Mutations in a minibinder against a class I cytochrome c

The target is cytochrome c class I from a Verrucomicrobiota bacterium.

Target sequence: MIMVLLGSALIAVSVEPESKEKWVAPGAEAQKKNPVAINDSSLAVGQKIYLQRCVGCHGRTGKGDGPDAADLGIHPAKLSDAAVQQQTDGELFWKVTVGKKPMPNYRSRLSPTDRWNVINYLRTLARR

Starting binder sequence: SKEEIIRRLLKRLRRSFRHFARELDQYSEELFQRFRAKLLEKLLKAKTPDEMEEVFFDEHAEMVLKIEEAAAEQARREGRQ

Folding the sequences together gives this model.
Amino acid sequence: MIMVLLGSALIAVSVEPESKEKWVAPGAEAQKKNPVAINDSSLAVGQKIYLQRCVGCHGRTGKGDGPDAADLGIHPAKLSDAAVQQQTDGELFWKVTVGKKPMPNYRSRLSPTDRWNVINYLRTLARR
Amino acid sequence: SKEEIIRRLLKRLRRSFRHFARELDQYSEELFQRFRAKLLEKLLKAKTPDEMEEVFFDEHAEMVLKIEEAAAEQARREGRQ
Repeated sequence: MIMVLLGSALIAVSVEPESKEKWVAPGAEAQKKNPVAINDSSLAVGQKIYLQRCVGCHGRTGKGDGPDAADLGIHPAKLSDAAVQQQTDGELFWKVTVGKKPMPNYRSRLSPTDRWNVINYLRTLARR
Repeated sequence: SKEEIIRRLLKRLRRSFRHFARELDQYSEELFQRFRAKLLEKLLKAKTPDEMEEVFFDEHAEMVLKIEEAAAEQARREGRQ
């Protein structure tokens, strides 16, 4: 019998994880539609929230270079990068909602409408 | 102690001001001292560490916004000559 079927492709189960970064929104959350229109009112609210809560780590232009990032020894996401900006509004909303240490969750500190307002502002940080 | 919290928050405000205002050519110390004085006044009235933190974030946001306005005004002055 020559069944030397090495099961060799079993190494294809290599178990390579999908990614070293595991912060991916559940599909249902990623599909949520942003009910807040992008307009001057929304962007003004989002900017104020960003300056209150986000800028210390993410920086004025979202490059992860805020004064708190260096002070705390952390590497915040570069919000201006395509990798962030290509995420759906629902995914960004979920991430702001649940947080991931050292990024706080904002489930109680920001209303849903205000979380959408900051998402609208984050879109203005996209690299050109 | 409350005094220690105040000192830490004022130091944090200065560090943040230095970071965001690094490109301004003038007025930076006067601008900082106005925000520092407002923050200190409100921190003295705050009753809990959580209140002090919210006061800090509010004043910090106003300071950063004002720095951004000053930088835009500076850029207009320089670009319109």

All structures and outcomes here are computed rather than measured, so every statement about binding is a prediction drawn from a modeled interface.

1. R12L, H60M and E62I together are predicted to bind more weakly than the starting design, which remains the baseline. In that design, binder R12 on helix 1 forms a salt bridge with target D68. On helix 3, H60 grazes target L51 and V55, and E62 has no consistent contact. Leucine cannot pair with an aspartate, a plausible cost, but the candidate cannot be placed reliably on the target, so its new contacts are unknown.

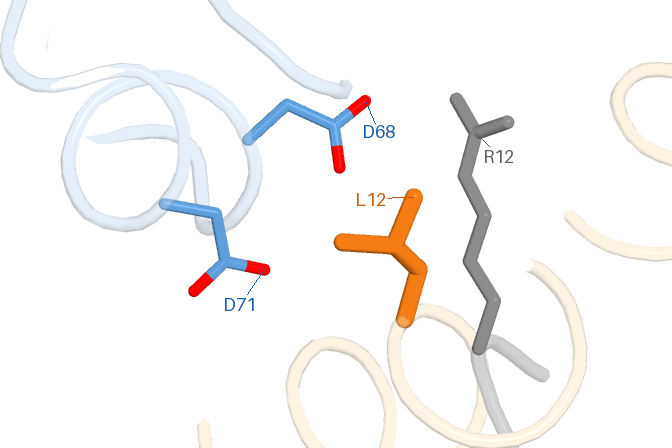
R12L near target D68 and D71, with the old side chain in gray, the new one in orange and target residues in blue. Dashes in these pictures mark polar contacts in a single prediction; some don't hold up in repeat predictions, and the text doesn't count them.

2. F20R is predicted to be harmful and is dropped. Binder F20, on helix 1, rests against target V55 and P67, both nonpolar. With arginine there, the model finds no dependable binding position. The likely reason is that a flexible, charged side chain replaces a broad ring poorly on this surface.

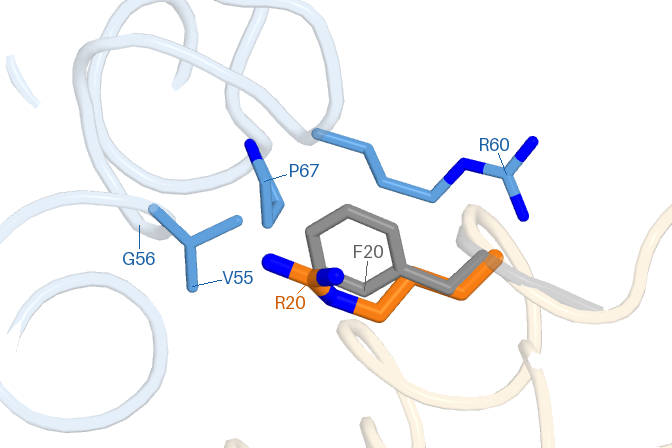
F20R, overlaid on the baseline pose, with target V55, G56, R60 and P67.

3. With R15A, A61R, L65W and A71E, predicted binding is reduced, and the baseline stays. Binder R15 lies against target D71 and forms a salt bridge with it, which alanine cannot do. A61 sits against target L51 and Q52, L65 touches target L51, and A71 has no regular partner. Lost charge pairing or added bulk beside target L51 could be responsible, but the modeled placement is too uncertain to tell.

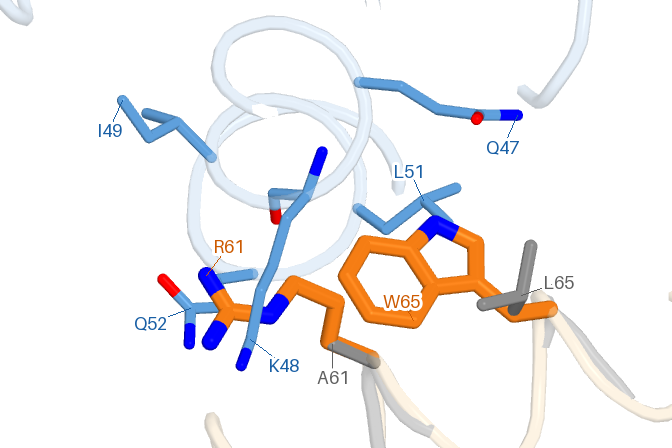
A61R and L65W, overlaid on the baseline pose, with target Q47, K48, I49, L51 and Q52.

4. The candidate carrying R12M, F20L, H60F and E68I ranks lower and is set aside. It gives up the salt bridge from binder R12 to target D68 and shrinks the side chain covering target V55 and P67. Binder H60 and E68 make only marginal contacts in the baseline, the latter with target R60. All the new residues are hydrophobic, yet no convincing arrangement emerges, which suggests that nonpolar surface alone is not enough.

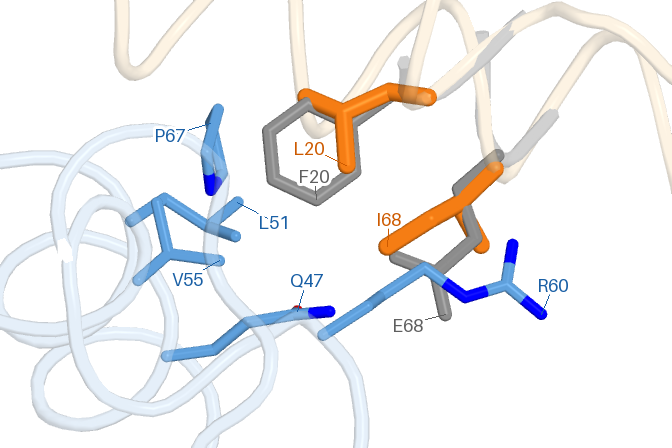
F20L and E68I, overlaid on the baseline pose, with target Q47, L51, V55, R60 and P67.

5. F20N, E54D and D58E are predicted to destabilize the complex and are not kept. Besides swapping the ring at binder position 20 for a small polar group, they alter two acids on helix 3. E54 forms salt bridges with target R53 and R109, and D58 hydrogen-bonds to target Q52. Both keep their charge but change their reach. The candidate's position is unresolved, and the acid swaps cannot be judged apart from F20N.

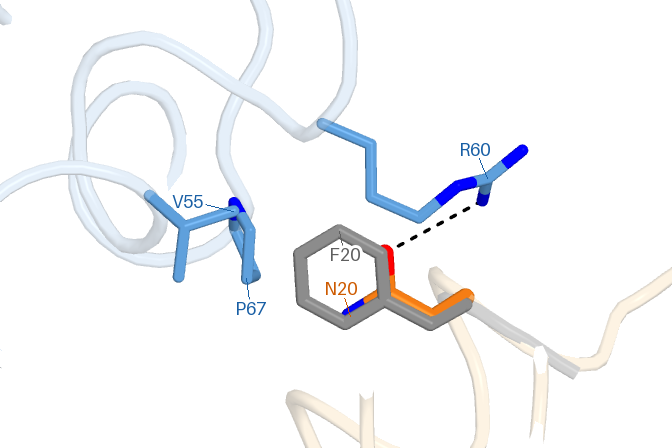
F20N with target V55, R60 and P67.

6. Predicted binding is reduced for R15A, E53Y and A61H, so the baseline is unchanged. The pairing of binder R15 with target D71 is again removed. Binder E53, which only brushes target R109, loses its charge, and a polar ring replaces the methyl group next to target L51 and Q52. With no trustworthy model of this complex, the loss cannot be traced to one mutation.

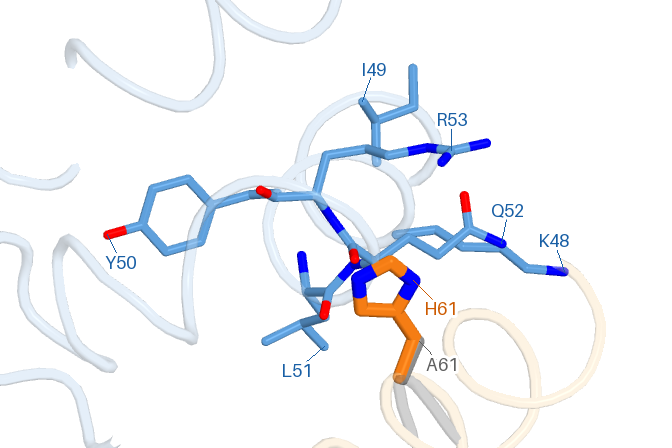
A61H, overlaid on the baseline pose, with target K48, I49, Y50, L51, Q52 and R53.

7. R15F, E54N, A61S and E62D make a candidate that is predicted to bind more weakly and is discarded. Charges disappear on both contacting helices: binder R15, which faces target D71, and E54, which faces target R53 and R109. A61S adds a hydroxyl beside target L51, while E62D changes a residue with no lasting contact. The missing salt bridges are a reasonable suspect, though the binding geometry is undetermined.

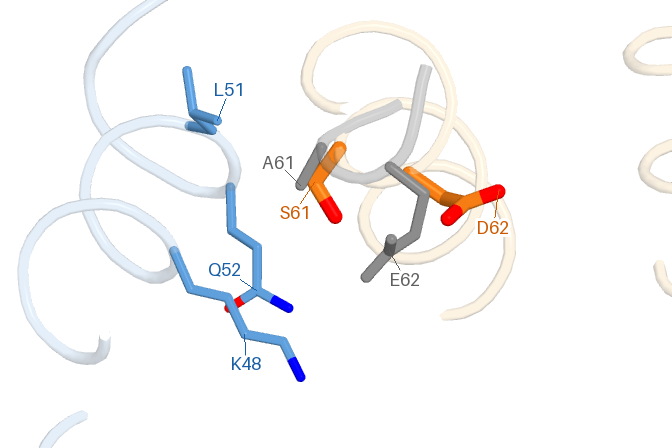
A61S and E62D with target K48, L51 and Q52.

8. The combination of R12L, E54K, D58E and E62R ranks lower and is not carried forward. Binder position 12 can no longer pair with target D68, and E54K puts a positive charge where target R53 and R109 had an acidic partner. D58E lengthens the side chain bonded to target Q52, and E62R reverses another charge nearby. Repulsion may contribute, but the model does not settle on a placement.

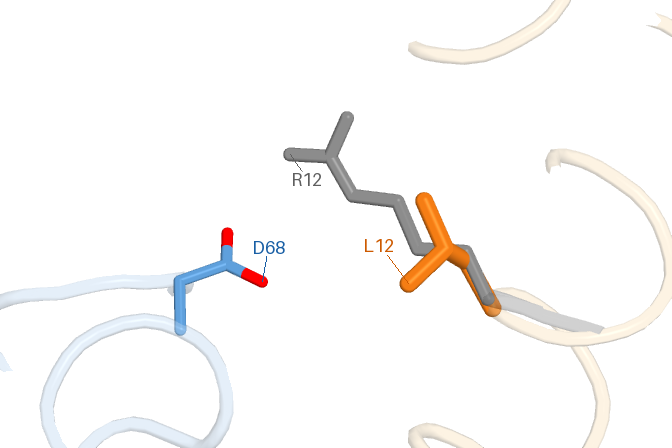
R12L, overlaid on the baseline pose, with target D68.

9. F57L is predicted to bind much more tightly and becomes the baseline. At this helix 3 position, phenylalanine and leucine both make only glancing contact with target Q52 and R53, so the contacts do not explain the gain. One possibility is that the smaller, more flexible leucine lets the helix seat more comfortably.

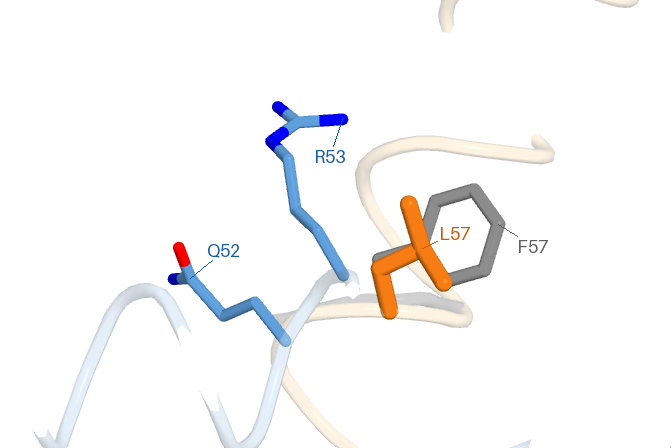
F57L with target Q52 and R53.

10. E54N, L57N and V64A are predicted to be harmful, and the F57L design remains the baseline. The salt bridge from binder E54 to target R53 fades to a faint contact. N57 now rests on target Q52 and A64 on target L51. Helix 1 contacts shift too: binder H19 lies against target R60 and hydrogen-bonds to its backbone, while F20 trades target P67 for L51. The new contacts apparently fail to offset those lost.

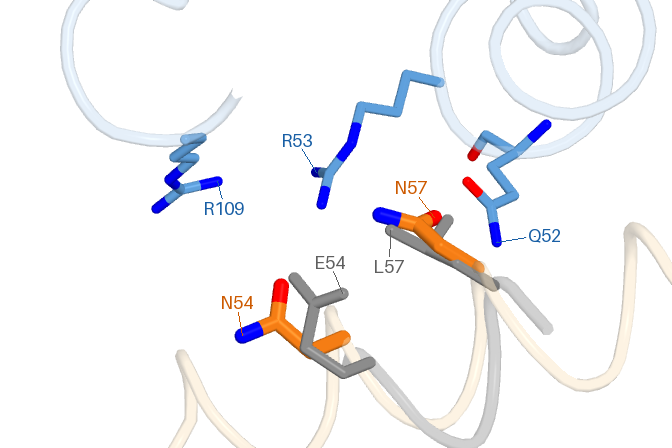
L57N and E54N with target Q52, R53 and R109.

11. L65M ranks lower and is dropped. Both leucine and methionine at this binder position lie against target L51, so the contacts offer no clear explanation. The unbranched methionine may pay more for being held in place without gaining a partner.

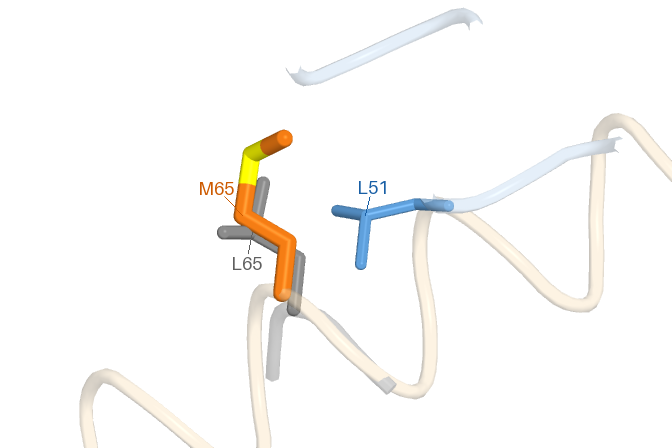
L65M with target L51.

12. With E68M, predicted binding is improved, and the mutation joins the baseline. Binder E68, on helix 3, lies against target R60 without forming a salt bridge. Methionine keeps that contact and also reaches target L51. A long nonpolar side chain probably suits this spot because it can cover both the leucine and the hydrocarbon stretch of the arginine.

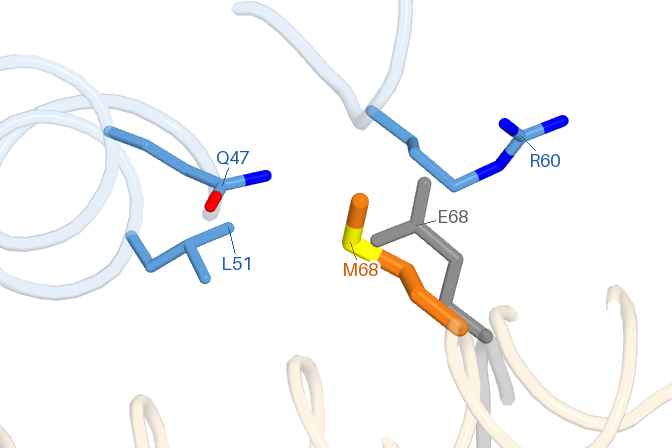
E68M with target Q47, L51 and R60.

13. D58L is predicted to destabilize the complex severely and is not kept. Binder D58 hydrogen-bonds to target Q52, whereas the leucine side chain has no polar atoms to do so, and the candidate has no well-defined position on the target. Since this is the only mutation, it suggests that the aspartate's hydrogen bond helps anchor helix 3.

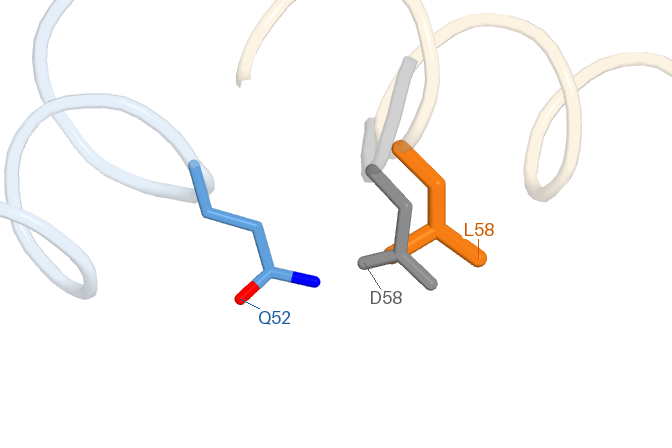
D58L with target Q52.

14. A61Y is predicted to be harmless but no real help, so the baseline keeps its alanine. Tyrosine retains the contacts with target L51 and Q52 and extends to target K48, while binder L65 loses its packing against target L51. The site has room for a ring, but the gain and loss seem to cancel.

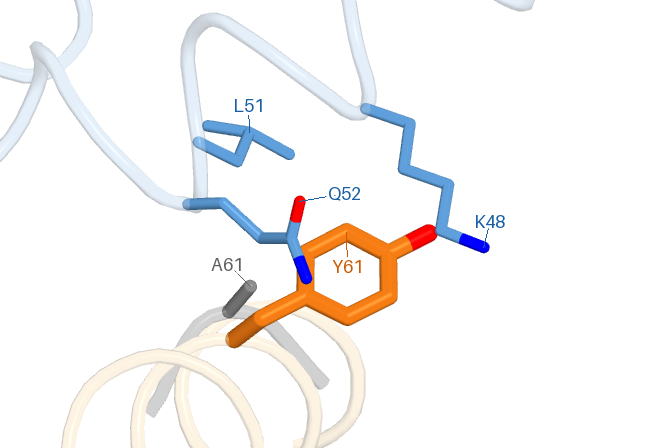
A61Y with target K48, L51 and Q52.

15. For F20K, predicted binding is sharply reduced, and the baseline stands. Binder F20 here covers target V55, R60 and P67, and with lysine the model cannot locate the binder with any certainty. As with F20R, a positive charge probably fits badly on a nonpolar patch bordered by an arginine.

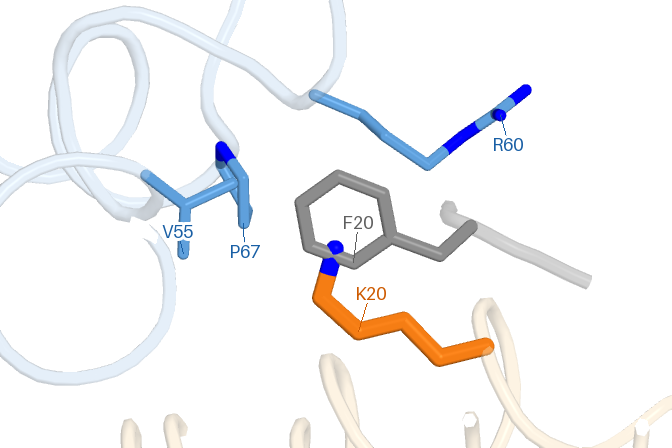
F20K with target V55, R60 and P67.

16. F35Y, E41R, A61Y and V64L are together predicted to be helpful, and all enter the baseline. Binder positions 35 and 41, on helix 2, have no persistent target contact before or after. Y61 again spans target K48, L51 and Q52. L64 only skims target L51 and V55, where valine sat firmly on L51. Binder F20 also loses its packing on target R60, and L65 its packing on target L51. These contacts do not account for the gain. Since A61Y alone was neutral, the other mutations or their combination with it presumably matter.

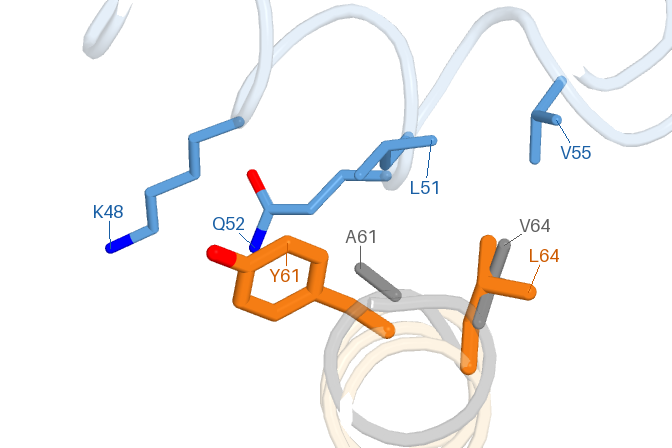
A61Y and V64L with target K48, L51, Q52 and V55.

17. The candidate with S16F, L65I and A75R is predicted to bind more tightly and becomes the baseline. On helix 1, binder S16 scarcely reaches target P67, whereas F16 lies across target G56, P67 and D68. Position 65 stays in light contact with target L51, and position 75 has no stable contact with either residue. Binder H60 now rests on target Q52 and hydrogen-bonds to the backbone of target L51 and Q52. A ring covering glycine and proline is an appealing explanation, but S16F is not tested alone.

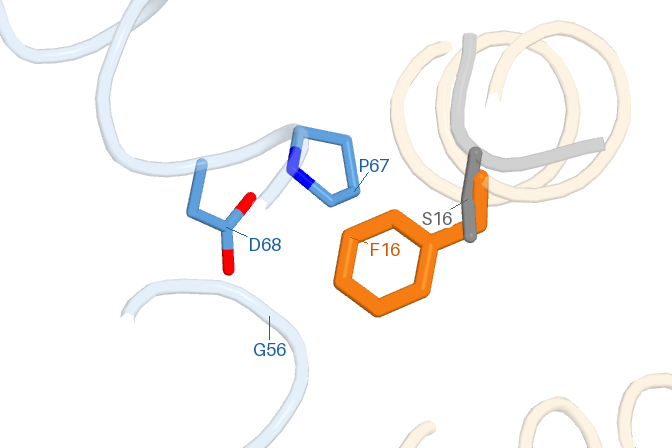
S16F with target G56, P67 and D68.

This design is the best overall. It carries S16F, F35Y, E41R, F57L, A61Y, V64L, L65I, E68M and A75R, has a confidently modeled interface, and is predicted to bind far more tightly than the starting design.

Final binder sequence: SKEEIIRRLLKRLRRFFRHFARELDQYSEELFQRYRAKLLRKLLKAKTPDEMEEVFLDEHYEMLIKIMEAAAEQRRREGRQ

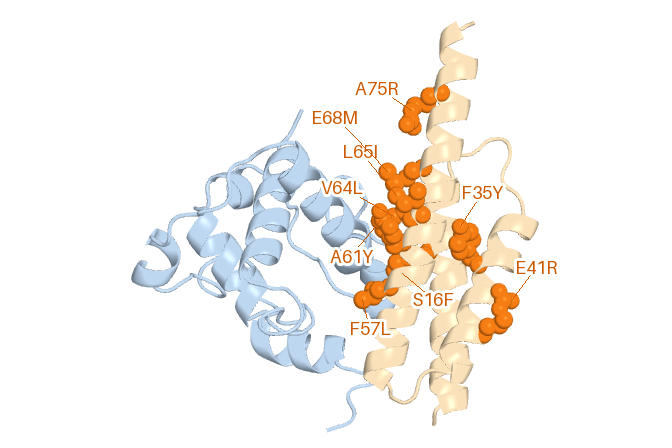
The final complex, with the target in pale blue, the binder in pale orange and side chains that differ from the start as orange spheres.

The predictions favor a binder that meets this target with two helices, each combining nonpolar packing with complementary charges. On helix 1, they favor phenylalanine at position 20 over target V55 and P67, and the best design adds F16 over target G56, P67 and D68. Binder H19 touches target P67 and hydrogen-bonds to the backbone of target D65. Arginines at binder positions 12 and 15 pair with the acidic patch of target D68 and D71, although their removal is tested only alongside other mutations.

On helix 3, the predictions favor aspartate at position 58 to hydrogen-bond with target Q52, leucine over phenylalanine at 57 beside target Q52 and R53, and methionine over glutamate at 68 against target L51. In the best design, binder Y61 and L64 also cover target L51, H60 bonds to the target backbone, E54 pairs with target R53 and R109, and D50 pairs with target R109.

The clearest things to avoid, by these predictions, are a positive charge at binder position 20 and leucine in place of D58. Methionine at 65 is also disfavored, as is every combination tried that removes the charge of binder R12, R15 or E54.